Edits to a minibinder against a MarR family regulator

The target was the DNA-binding MarR family transcriptional regulator from Xylanibacterium ulmi.

Target sequence: MTYAKDMASGTTLVQDSLASELRVSVGRFVRRLRSERGEADLPDAQFGVLTSLLRHGDQTPGALAQHERVKPPSMTRTVNALTELGMVEKVEHPTDGRLVLVRVTDTGRREVEETRRRRDAWLTGQLDGLRAKDRELLERASALLADLASG

Starting minibinder sequence: MTPEEKYEKLVKKFDKLMDAIKKEKKEQGVKYLKDSKLSKETIKKAKDLREELKDFEDELEELDIDDAEIYQEIEVMIYTLGKLSN

Structure prediction before any mutation:
Amino acid sequence: MTYAKDMASGTTLVQDSLASELRVSVGRFVRRLRSERGEADLPDAQFGVLTSLLRHGDQTPGALAQHERVKPPSMTRTVNALTELGMVEKVEHPTDGRLVLVRVTDTGRREVEETRRRRDAWLTGQLDGLRAKDRELLERASALLADLASG
Amino acid sequence: MTPEEKYEKLVKKFDKLMDAIKKEKKEQGVKYLKDSKLSKETIKKAKDLREELKDFEDELEELDIDDAEIYQEIEVMIYTLGKLSN
């Protein structure tokens, strides 16, 4: 597959769109943030699951998949990994014994707090180097991205 | 081998390894995998697979693959293997 190589050669069959540019740039930004903080931080998928559970309480894996907009097999893998790391546990659903709920543990809660601390510290340092005008632009962009993600 | 086929192979290796680690946990009577004392063979397999996943992630980035879900799943596997093999 040669996406970038075709564009790098100066041959363009499809004009880039804002949607495509945002998808690529946001993805690269997120991966760069992980790279700059090192490998100790909780991956975004696992962080998202833990923060969803902290905000909304115990959930079935299906509800988690819907909230995080992730395919069920991927969510199952993420939840199973968190379970084996001791960050979540599975508990019986109060009204339907066929269902299980995912619950964040104390270990999971502490990992979210530490991850937030690390992410905020590094990013704040980067933002301090920006002009006030550029920080204001990012504030507006952040609000728009939050709205788009909530849909 | 296509990136999709290579991904599926790596996922299968990860699932098999997690099952093996689960058996070691059960034999030791601990609640969580992170509390298990894994055999040297299992630790080596975890470290080797983690490196394969990192190499594959680099390959996907070189190809400008923009499927966010694949990257997220790879990162989950890399992180989990790192925690379990330390």

All structures and binding effects described here were computed, and none is an experimental finding.

The first design carried T80K, which tended to worsen predicted binding. Thr80, in the binder's third helix, had rested against Ala81 and Leu85 of the target, whereas the lysine variant could not be placed reliably. A long, charged side chain probably suited this small nonpolar patch poorly. The starting design remained the parent, the sequence on which the next edit was made.

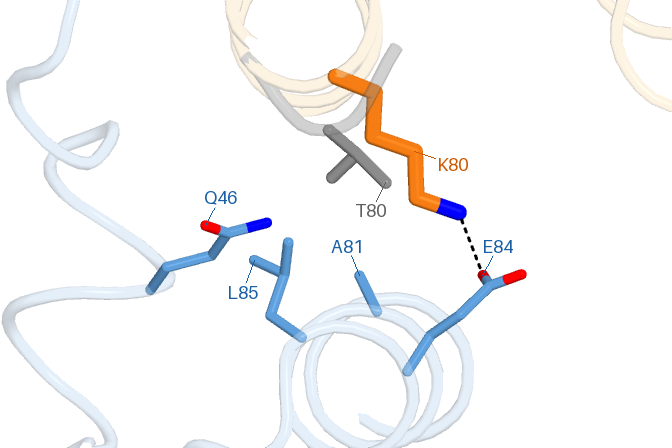
The T80K edit, with the old side chain in gray, the new one in orange, and target residues Gln46, Ala81, Glu84 and Leu85 in blue. In every panel, a dashed line is a polar contact in that particular model; the text counts only contacts that most of the models share.

With L84S, the binder was predicted to hold the target more loosely. Leu84 of the third helix had lain against the target's Leu85, and with serine the model found no dependable binding arrangement. A small polar group presumably could not replace the hydrophobic contact between two leucines.

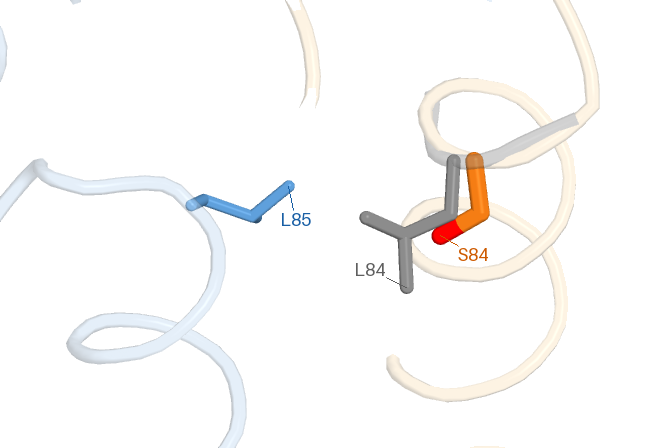
The L84S edit beside target Leu85.

As for D64Q, the design was expected to bind about as well as before. Neither aspartate nor glutamine at this binder loop position made lasting contact with the target. Elsewhere, binder Glu61 met target Arg31 and binder Glu69 formed a salt bridge with target Lys71, without evident benefit. The edit was not kept.

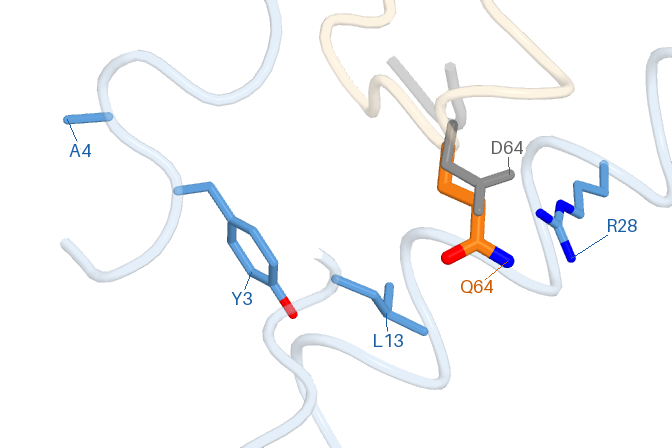
The D64Q edit with target Tyr3, Ala4, Leu13 and Arg28.

The K83R edit tended to improve predicted binding. Like lysine, arginine in the third helix lay against target Leu85, but it added a salt bridge to target Glu111, plausibly through the reach of its broad guanidinium group. Binder Lys25 and Thr80 gained hydrogen bonds to the target's Glu84 backbone and Gln46, respectively, while binder Leu33, Lys34 and Glu75 lost interactions. This design became the parent.

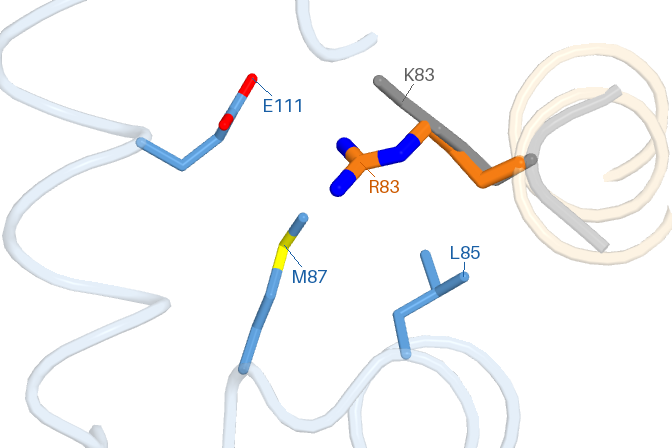
The K83R edit near target Leu85, Met87 and Glu111.

With E69R, modelled binding was much like that of the new parent. Glu69 in the third helix had formed a salt bridge with target Lys71 and a hydrogen bond with target Ser74, while arginine found no regular partner. These polar contacts may have contributed little overall, as often happens where water competes for them. Glutamate was retained.

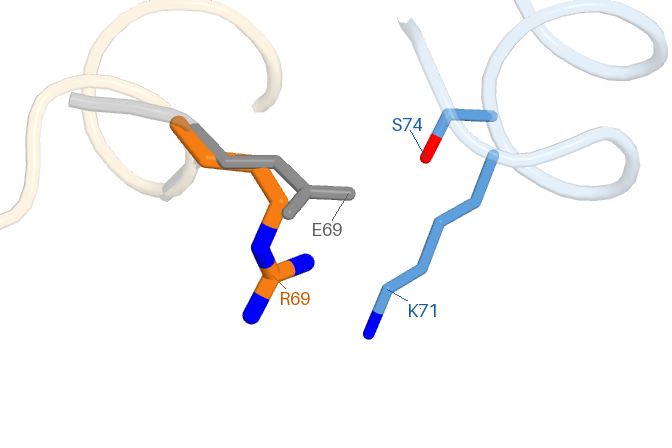
The E69R edit alongside target Lys71 and Ser74.

As for E73K, the design ended up with far worse predicted binding. Glu73, also in the third helix, had made a hydrogen bond to target Ser74 and a salt bridge to target Arg77. The lysine variant gave no trustworthy complex, perhaps because it brought a positive charge close to that arginine.

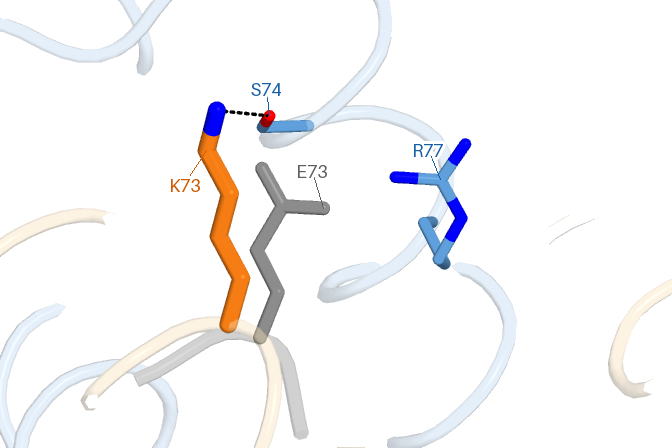
The E73K edit with target Ser74 and Arg77.

The next design carried V11A, which tended to improve computed binding. Both valine and alanine at this position in the first helix only grazed target Arg77. After the edit, however, binder Tyr7 hydrogen-bonded to that arginine and binder Met77 settled against it, suggesting that the smaller side chain made room for its neighbours. Binder Glu61 lost a salt bridge to target Arg31, and binder Tyr79 lost contact with target Met87. The parent was now K83R/V11A.

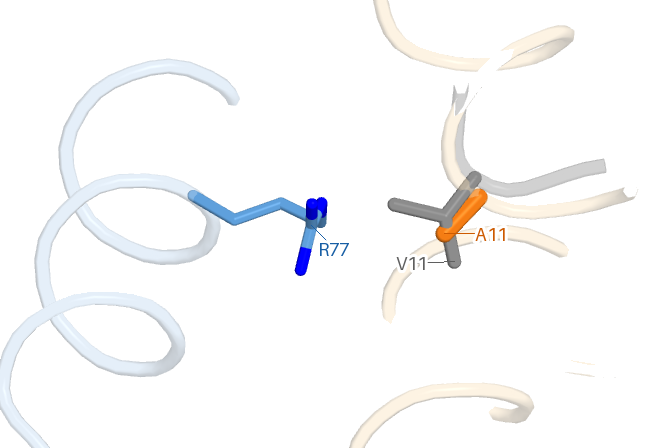
The V11A edit near target Arg77.

With K25R, the binder was predicted to hold the target much as the parent did. Arginine in the first helix reproduced the lysine's salt bridge to target Glu84 and its hydrogen bond to that residue's backbone. Either positive side chain appeared adequate, and lysine stayed.

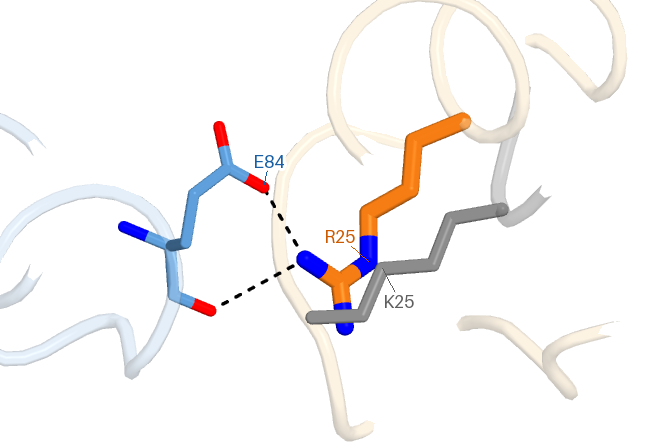
The K25R edit beside target Glu84.

In the case of Y79R, predicted binding ended up far worse. Tyr79 of the third helix had covered the target's loop residues Glu39, Asp41, Leu42 and Pro43, touched its Leu85 and hydrogen-bonded to its Glu111. With arginine, the binder's placement became uncertain. The site probably depended on the broad aromatic ring, for which a positive charge was no substitute despite the acidic residues nearby.

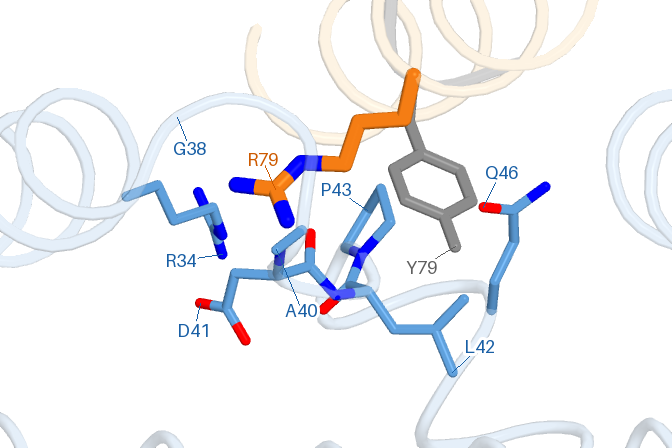
The Y79R variant laid onto the parent's pose, with target residues including Asp41, Leu42, Pro43 and Gln46.

The E61D edit tended to worsen modelled binding. Glu61, in the binder's second helix, had only brushed target Arg31, whereas the shorter aspartate formed salt bridges with target Arg28 and Arg31. These apparently favorable contacts did not explain the result, and the edit was dropped.

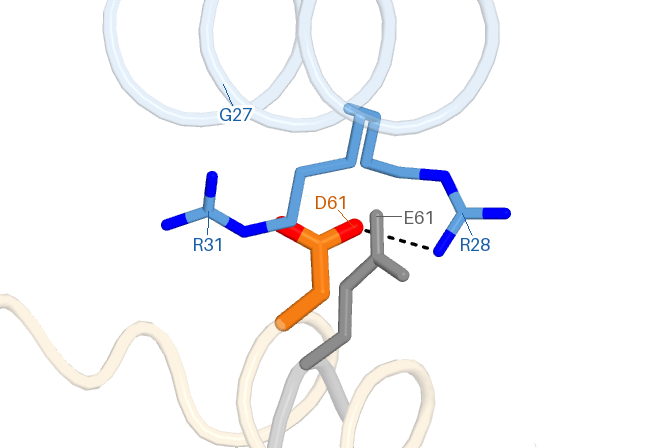
The E61D edit with target Gly27, Arg28 and Arg31.

With L84M, the binder was expected to hold the target more loosely. Methionine did not maintain the leucine's contact with target Leu85, and the salt bridge between binder Arg83 and target Glu111 also disappeared. Taken with L84S, this suggested that leucine's branched shape mattered as well as its hydrophobicity.

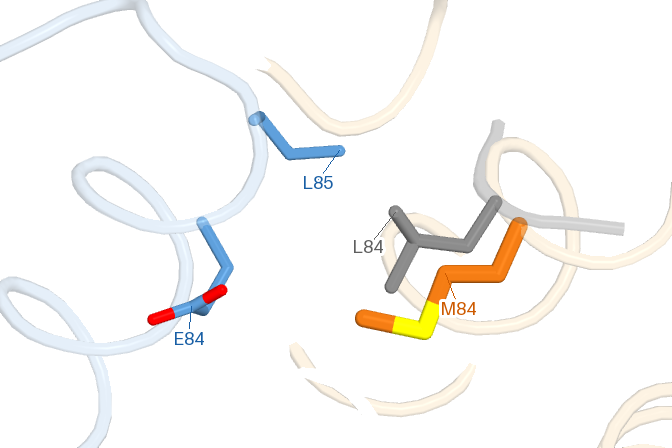
The L84M edit beside target Glu84 and Leu85.

As for Y71F, predicted binding stayed about where it was. Tyr71 in the third helix had leaned on target Arg31, and phenylalanine, which lacks the hydroxyl group, made no persistent contact. That interaction seemed dispensable, and the parent was unchanged.

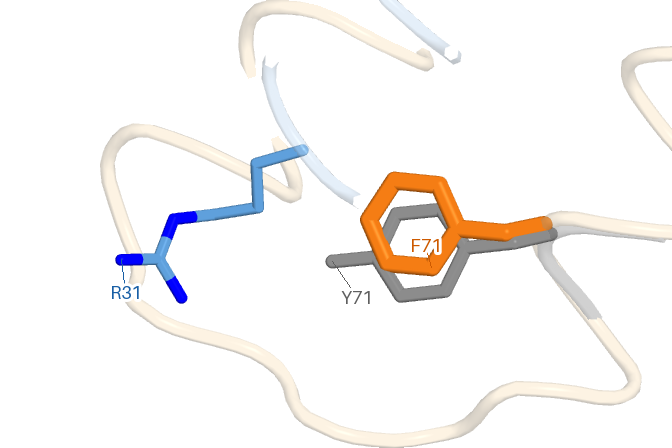
The Y71F edit near target Arg31.

Another design carried F14I, which tended to weaken computed binding. Phe14 in the first helix had lain against target Arg77, a contact isoleucine did not sustain. Binder Tyr7 and Met77 also lost hold of that arginine and binder Glu75 left target Pro43, although binder Leu33 gained contact with target Glu84. Aromatic rings pair well with arginine, and this one may have helped organize the surrounding side chains.

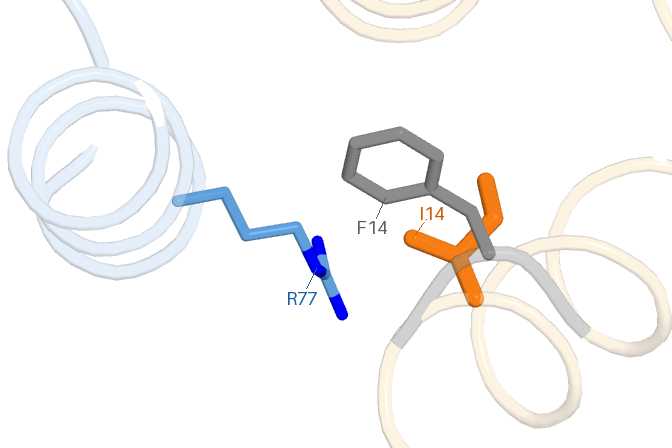
The F14I edit beside target Arg77.

With V76Y, the binder was predicted to hold the target far more loosely. Val76 of the third helix had fitted against target Gln46, and the tyrosine variant yielded no convincing bound structure. The likeliest reading was that a large ring crowded a space suited to a compact side chain.

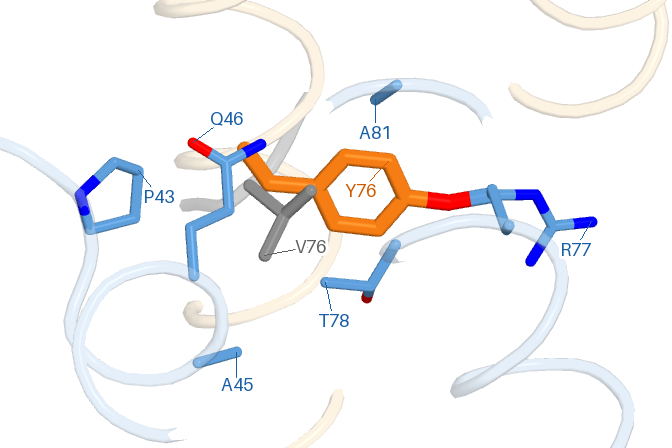
The V76Y edit among target Pro43, Ala45, Gln46, Arg77, Thr78 and Ala81.

As for D15I, the design ended up far worse in predicted binding. Asp15 in the first helix had formed a salt bridge with target Arg77, which isoleucine cannot do, and the variant could not be positioned with confidence. The target's arginine appeared to need this acidic partner in addition to its nonpolar neighbours.

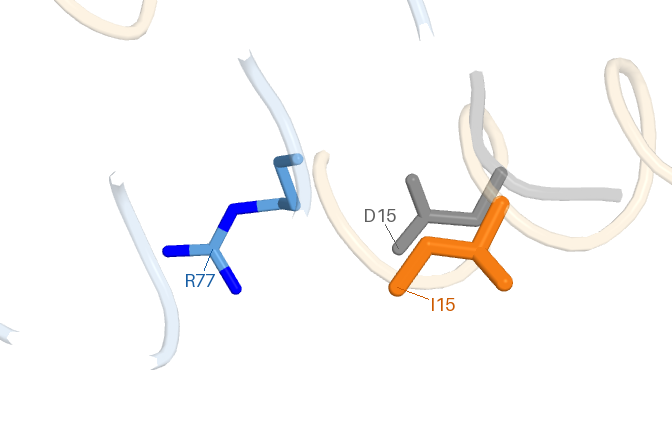
The D15I edit with target Arg77.

The E75L edit tended to leave modelled binding alone. Glu75 in the third helix had touched target Pro43, and leucine preserved that contact while also reaching target Arg34. The position seemed to accept either a charged or a nonpolar side chain, and the edit was not carried forward.

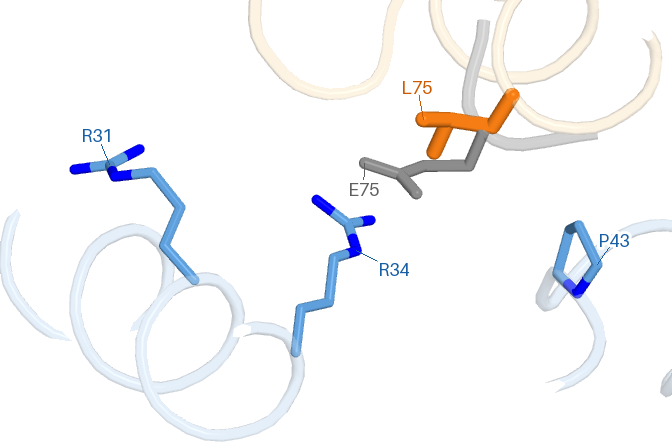
The E75L edit near target Arg31, Arg34 and Pro43.

With E73M, the binder was predicted to hold the target more tightly. In this parent, Glu73 still hydrogen-bonded to target Ser74 but no longer had its salt bridge to target Arg77. Methionine gave up the hydrogen bond and stayed against the serine, while binder Glu69 gained contact with target Val70 and a hydrogen bond to the backbone of target Lys71. Since a neutral side chain served well, the E73K result probably reflected the added positive charge more than the missing acid. This design became the parent.

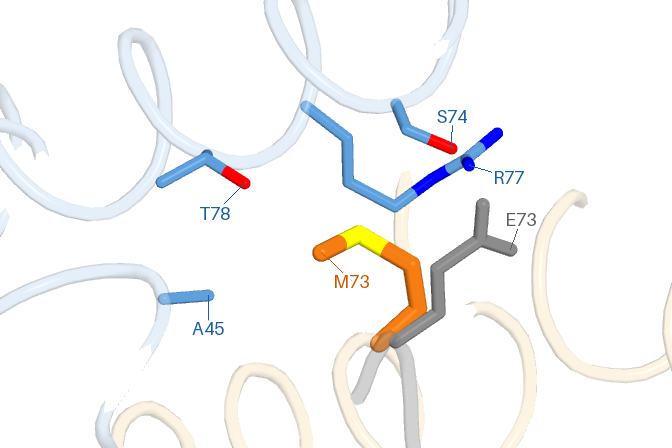
The E73M edit with target Ala45, Ser74, Arg77 and Thr78.

As for K40P, the design was expected to bind about as well as before. Neither lysine nor proline at this position in the binder's second helix engaged the target consistently. Proline can disrupt a helix, but no cost was evident here. The edit was not adopted.

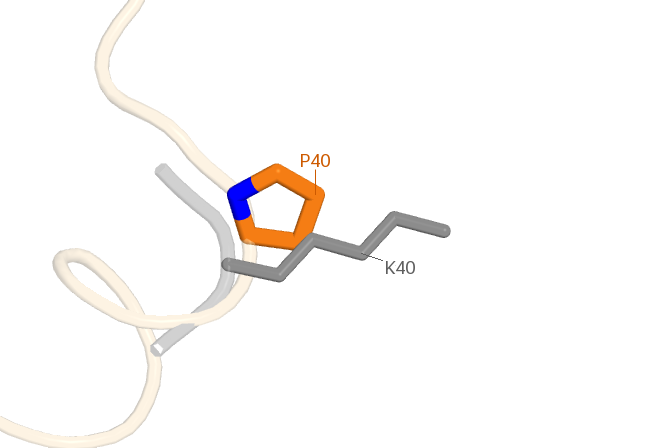
The K40P edit, with no target residue close enough to be drawn.

The best design overall was K83R/V11A/E73M, which had a confidently modelled interface and was predicted to bind far better than the starting minibinder.

Final sequence: MTPEEKYEKLAKKFDKLMDAIKKEKKEQGVKYLKDSKLSKETIKKAKDLREELKDFEDELEELDIDDAEIYQMIEVMIYTLGRLSN

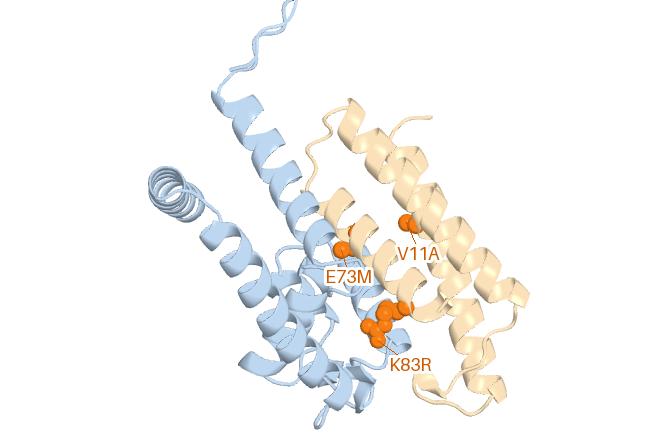
The whole final complex, with the target in pale blue, the binder in pale orange and the side chains that differ from the start as orange spheres.

Taken together, the predictions favored a third binder helix that matched the target closely in shape. This meant aromatic Tyr79 against the target loop from Ala40 to Pro43, compact Val76 against target Gln46, small Thr80 among target Gln46, Ala81 and Leu85, and branched Leu84 against target Leu85. Neutral methionine was preferred at binder position 73. Arginine was preferred to lysine at position 83, although its salt bridge to target Glu111 was absent from the final model.

In the binder's first helix, the predictions favored aromatic Phe14 and acidic Asp15 around target Arg77, with a small alanine at position 11. Either lysine or arginine at binder position 25 served target Glu84, and binder positions 40, 64, 69, 71 and 75 tolerated the edits tried. The predictions disfavored lysine at binder positions 73 and 80, bulk at 76, loss of the ring at 14 or 79, loss of the acid at 15, replacement of leucine at 84, and shortening of glutamate at 61, even though that last edit added salt bridges.